# Shaping a helical minibinder against a Rap1a immunity protein domain

The binder covers a mostly helical surface of its target, a Rap1a immunity protein domain-containing protein from Alphaproteobacteria. Nonpolar side chains form the middle of this surface, with charged ones around the rim.

Target sequence: MMKFNKSLFCMVLTLSAQGLQAQDSEGMKLTSDGRFPMVEELCGLVIGDAFAKLTMLKRQNGSPMSEVMADALDADKTFGLSGTMREMVIDAYERPRFSTKEHRERAVADFANEWMLSCYKAQR

Starting binder sequence: PMSKKNREALRRLKKFLRKIEKQIKKREKDADDDDDDDDNDEEISLLEKLKKFVKRLIKKIEAAA

The two are predicted to dock like this:
């Protein structure tokens, strides 16, 4: 059984947070080691407002899972997220697809908030 | 002046940025084809946020060199 869980996600986030205090001008530790320079950029922007919303938007619009997964794996490699994006795509495709615009928009927002919340909880 | 790891990170980030820009152009072209497209507009908005973030990372690496 290989499922990246939220514990793996925590480890990536911890490394990003540890780089903040002493290495702000050295935020390149993220790019050197795949770590992010700030927790709020990882959890709020990258995970929540960008990747989670994009992933569920594509799910709700009927994109094939293979296309969404290919982009997710590329993002995992580019940002060093240790399979977090792969797990996010699996989670999105386990959820229902809705027929009305209002329900699709709520699904996107809820999905993003759940992933953002999990990301912030991992920081504690 | 720049470390090997930072040059590789820049290469990966710039490649990713080009992919984002291509996706934005494609969605803009699809919207011009008279599709009913609040969904294209939302995807473009999200891609622009991601593009902005990637550009900031690239700028930080280049400034540190």
């Amino acid at each position: 059984m290989m499922k990246f869980n939220k514990s793996l996600f925590c480890m990536v986030l911890t490394l990003s947070a540890q780089g903040l205090q002493a290495q702000d001008s050295e935020g390149m530790k993220l790019t050197s080691d795949g770590r992010f320079p700030m927790v709020e950029e990882l959890c709020g922007l990258v995970i929540g407002d960008a990747f989670a919303k994009l992933t569920m938007l594509k799910r709700q619009n009927g994109s094939p899972m293979s296309e969404v997964m290919a982009d997710a794996l590329d993002a995992d490699k580019t940002f060093g997220l240790s399979g977090t994006m792969r797990e996010m795509v699996i989670d999105a495709y386990e959820r229902p697809r809705f027929s009305t615009k209002e329900h699709r928009e709520r699904a996107v927002a809820d999905f993003a908030n759940e992933w953002m919340l999990s990301c912030y909880k991992a920081q504690r | 002046p720049m470390s090997k790891k930072n040059r590789e990170a820049l290469r990966r980030l710039k490649k990713f940025l080009r992919k984002i820009e291509k996706q934005i152009k494609k969605r803009e072209k699809d919207a011009d084809d008279d599709d009913d497209d609040d969904d294209n507009d939302e995807e473009i908005s999200l891609l622009e946020k991601l593009k902005k973030f990637v550009k900031r990372l690239i700028k930080k690496i280049e400034a540190a060199a």

The binder has two helices joined by an acidic loop. Its F16, L50 and F53 lie against a hydrophobic patch that includes target V46, F51 and F79, while its K19, D38, K49 and R56 form salt bridges at the edges.

All structures and outcomes here are computed predictions, and real binding may differ. Mutations are always in the binder, and each variant is compared with the reference, the best design up to that point.

## 1. What does E42→N do?

The variant ranks lower. Binder E42, in the second helix, rests against target L57, whereas asparagine only grazes it. The shorter side chain probably lacks the reach, though losing the charge may also matter.

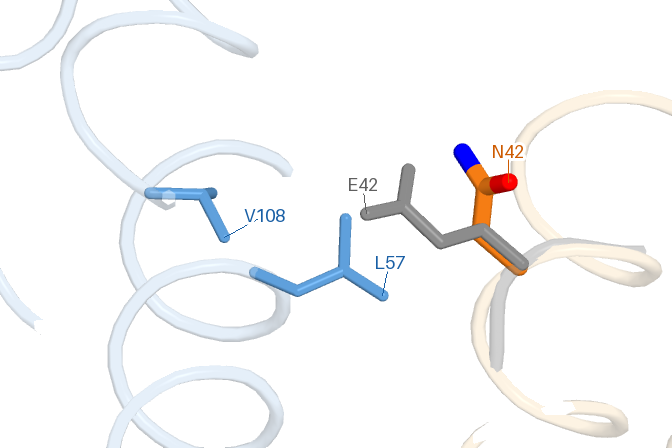
E42→N beside target L57 and V108, with the old side chain gray, the new one orange and target residues blue. In every panel, a dashed line is a polar contact in that particular model; only those that persist from model to model count as bonds in the text.

## 2. How does L47→I fare?

Predicted affinity is far lower. Binder L47, in the second helix, lies against target L54, but with isoleucine the complex cannot be modelled reliably. Isoleucine is equally nonpolar but branches next to the backbone, so shape may be the problem.

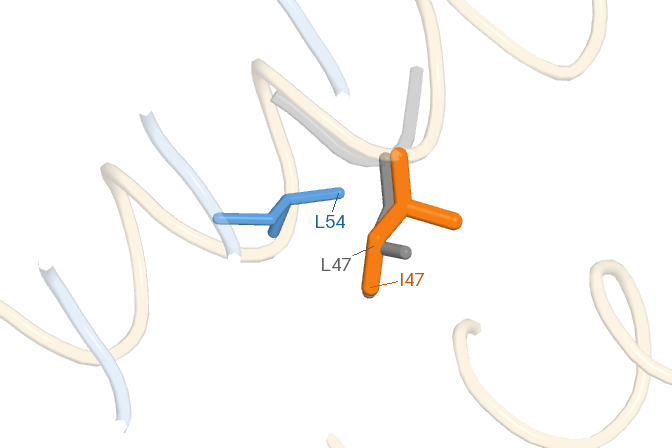
L47→I next to target L54.

## 3. What comes of F16→Y + L46→E + F53→L?

The score is about level, and the reference stays. Binder Y16 adds target D74 to the old contacts of that position, and E46 adds target L57. However, L53 keeps only target V46, giving up F36, E41, L45 and F79.

The binder also shifts, losing its salt bridges to target D49 and K101 and bringing its E42 near the like-charged target E105. Gains and losses may be cancelling.

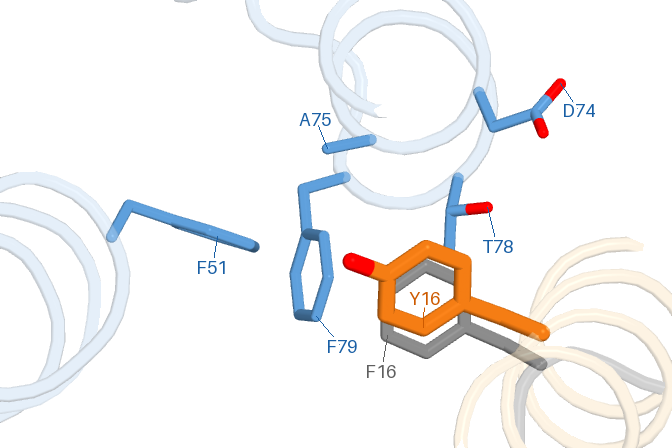
F16→Y among target F51, D74, A75, T78 and F79.

## 4. What about F16→Y alone?

This variant is predicted to bind more tightly and becomes the reference. The ring, on the first helix, keeps target A75, T78 and F79 and trades F51 for D74. Tyrosine plausibly suits this border, offering an aromatic face to the patch and a hydroxyl to the polar rim. Its benefit here suggests that the other two mutations in variant 3 together carry a cost.

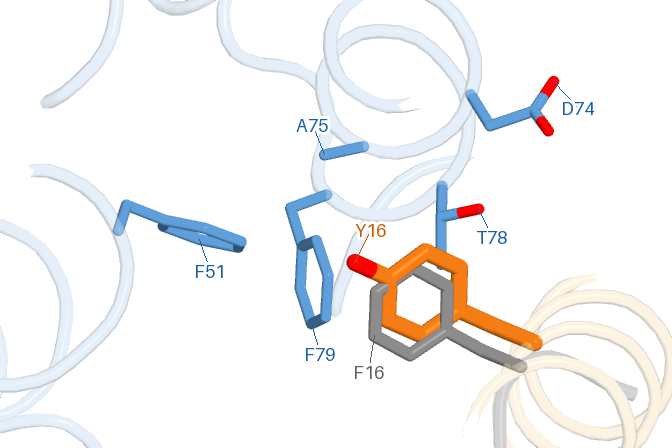
F16→Y on its own, with target F51, D74, A75, T78 and F79.

## 5. Where does F53→I + V54→I + R56→Q rank?

It ranks below the reference. In the second helix, F53 spans target E41, V46 and F79, while isoleucine reaches only L45. Binder I54 touches target F79 as valine does. Neutral Q56 loses both the arginine's salt bridge to target E41 and its contact with F36.

Binder K60 picks up E41 instead, apparently without making up the difference. Either the lost ring or the lost arginine could be responsible.

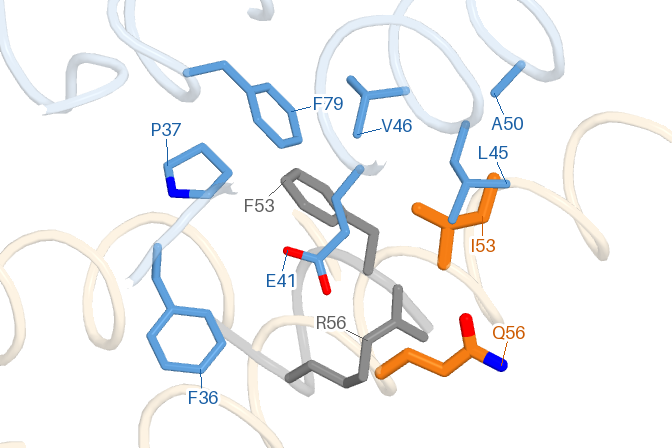
F53→I and R56→Q near target F36, E41, L45, V46 and F79.

## 6. What is the effect of R12→L + K60→M + A64→M?

The result is inferior by the score. In the first helix, L12 settles against target T78, where arginine only brushes E26, K77 and T78. Late in the second, M60 meets target F36 just as lysine does, and position 64 stays free of lasting contacts. Binder Q23 even gains a hydrogen bond to target D71, so the contacts do not explain the decline.

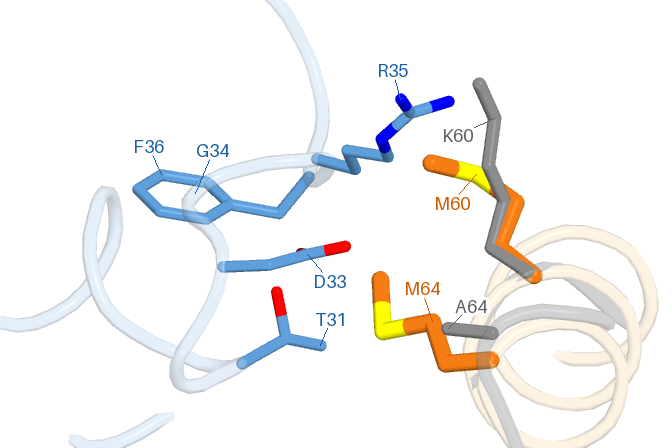
K60→M and A64→M near target G34, R35 and F36.

## 7. What happens with D38→E + D39→E + E42→N?

Weaker binding is predicted. Near the start of the second helix, E38 keeps the salt bridge to target K101 but approaches target E105, which could repel it. Binder E39 swaps contact with target N61 for a salt bridge to R104. N42 again loosens the contact with target L57, and since that mutation is unfavorable alone, it may account for the drop.

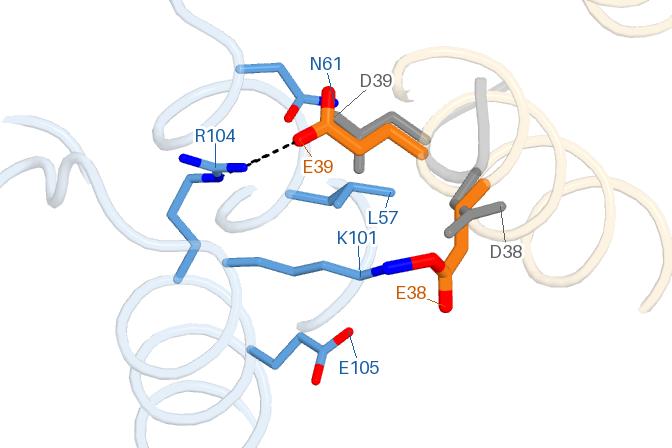
D38→E and D39→E with target N61, K101, R104 and E105.

## 8. How does K5→R + E43→W + R56→F compare?

It scores far below the reference, and its placement on the target is uncertain. Binder K5 has no lasting contact to lose, but E43 touches target L54 and pairs with K58, while R56 pairs with target E41. Aromatic rings can form neither salt bridge, a likely cost, although no mutation is tested separately.

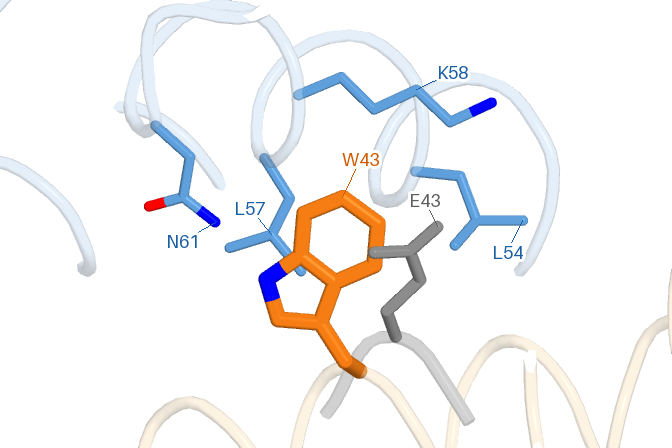
E43→W near target L54, L57, K58 and N61.

## 9. What does R12→K + K22→R + V54→T bring?

Predicted affinity is higher, and all three mutations are carried forward. Binder K12 rests on target T78, which arginine only skims. Position 22 stays off the interface, and the more polar T54 eases away from target F79. Binder K49 also gains packing against target D49.

The source of the gain is unclear. L12 reaches T78 too in the lower-ranked variant 6, so that contact is no guarantee.

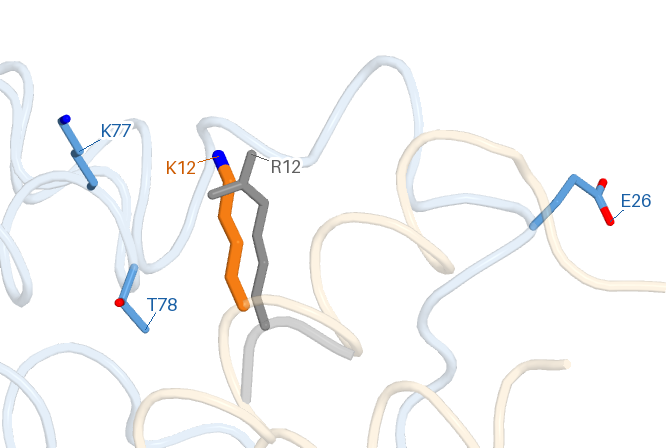
R12→K beside target E26, K77 and T78.

## 10. Does D37→N change anything?

The ranking is essentially unchanged, so D37 stays. Neither side chain at this loop position holds a contact with the target, which probably explains why removing the charge matters so little.

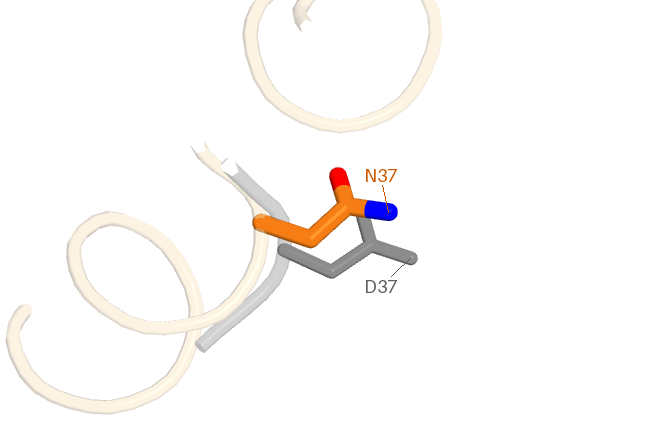
D37→N, with no target residue near enough to show.

## 11. What follows from K5→A + L46→M + L50→F?

The variant is predicted to bind much more weakly, with no dependable model of the complex. In the reference, binder K5 touches target Q23, L46 lies against target K53 and L54, and L50 sits on target A50 and F51. A bulky ring at position 50 might crowd the center of the interface, but the other mutations could contribute.

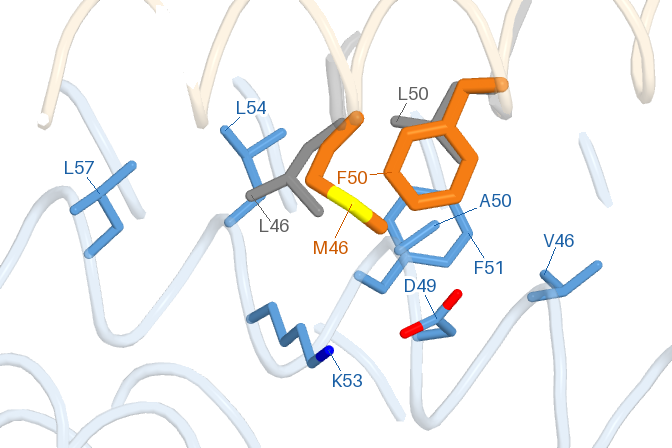
L50→F and L46→M overlaid on the reference pose, near target A50, F51, K53 and L54.

## 12. How does N6→K score?

It scores below the reference. Early in the first helix, asparagine skims target G27, and lysine skims target S32 instead. Such faint contacts leave the loss unexplained.

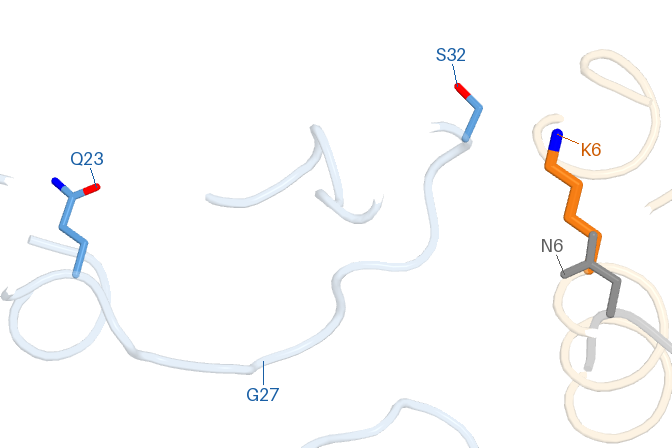
N6→K near target Q23, G27 and S32.

## 13. Where does Y16→I + F53→H + L57→A land?

It ranks far lower, and no trustworthy binding arrangement emerges. Binder Y16, F53 and L57 all touch target F79 in the reference. The replacements are smaller or more polar, so together they probably strip away much of the hydrophobic cover around that residue.

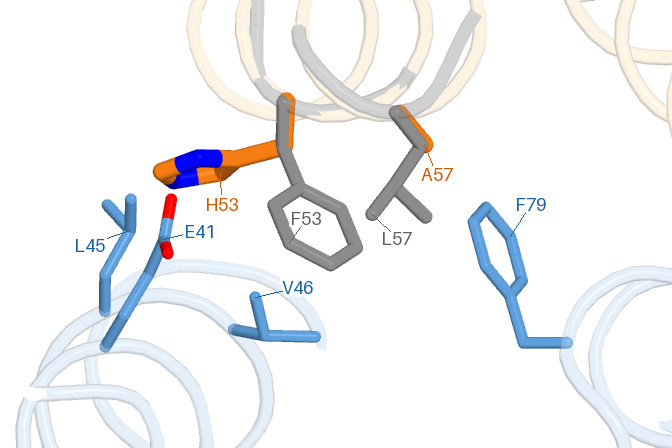
F53→H and L57→A overlaid on the reference pose, with target E41, L45, V46 and F79.

## 14. What results from A31→V + S45→K + L50→I?

This variant is superior by the score and becomes the reference. Positions 31 and 45 make no lasting target contact before or after. Binder I50 keeps target F51 and releases A50.

Around it, binder F53 gains target F51, L13 gains T78 and Y16 regains D74, while F53 leaves target E41 and K49 loses its packing on D49. The core may be settling into a better fit, but the credit belongs to the three mutations jointly.

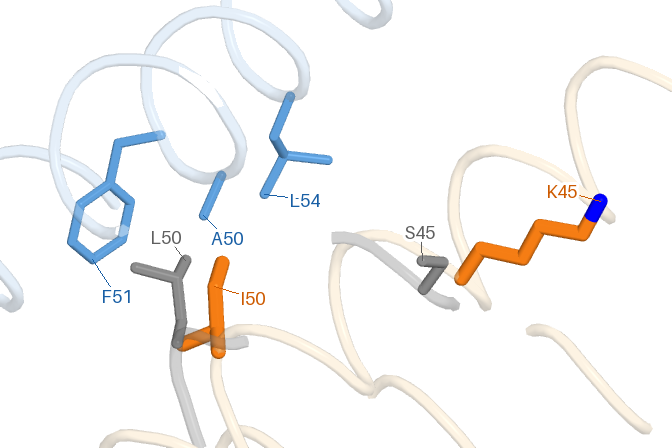
L50→I and S45→K with target A50, F51 and L54.

## 15. What does D35→G do?

Predicted affinity holds about steady, and the reference is retained. This loop position has no persistent target contact with either residue, and it appears to tolerate both the lost charge and glycine's flexibility.

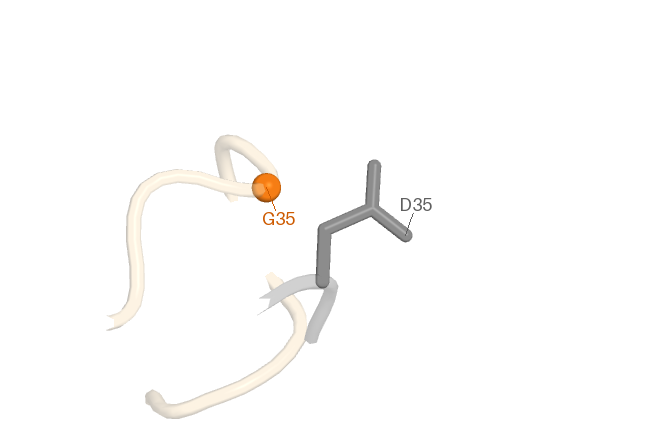
D35→G, with no target residue within drawing range.

## 16. How does K26→A + D32→E + D38→E fare?

It scores roughly the same and is not adopted. Positions 26 and 32, in the first helix, stay clear of the target. Binder E38 loses aspartate's packing against target K101 but preserves the salt bridge, suggesting that either acid can serve.

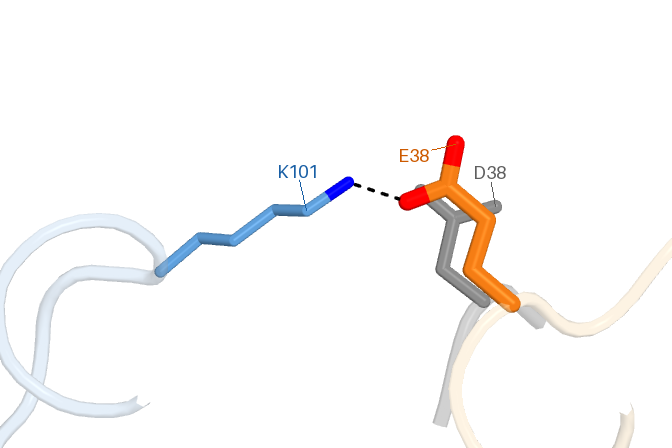
D38→E beside target K101.

## Which design ranks highest overall?

Variant 14 does, ranking far above the start with a confidently modelled interface. It carries R12→K + F16→Y + K22→R + A31→V + S45→K + L50→I + V54→T.

Final binder sequence: PMSKKNREALRKLKKYLRKIERQIKKREKDVDDDDDDDDNDEEIKLLEKIKKFTKRLIKKIEAAA

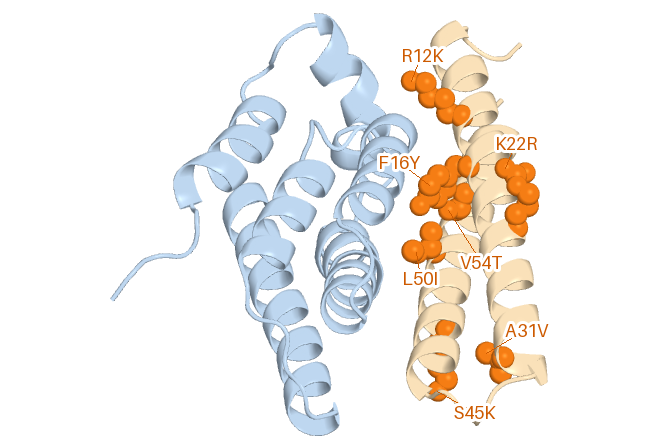
The final complex, with the target pale blue, the binder pale orange and side chains that differ from the start as orange spheres.

## What does this target want from a binder?

The predictions favor a hydrophobic core around target F51 and F79, supplied by binder L13, Y16, I50, F53 and L57. Tyrosine at 16 is the only gain shown in isolation. Phenylalanine looks preferable at 53, although its replacements all come with other mutations. Leucine is favored at 47, and binder L46 covers target K53 and L54.

At the rim, the preferred design pairs opposite charges: binder K19 with target D74, D38 with K101, E43 with K58, K49 with D49 and R56 with E41. Binder E42 adds packing against target L57, while loop positions 35 and 37 appear tolerant.

The predictions argue against isoleucine at 47, asparagine at 42 and lysine at 6. Less directly, they discourage thinning the cover over target F79, placing a bulky ring at 50 and replacing the rim's salt bridges with aromatic side chains.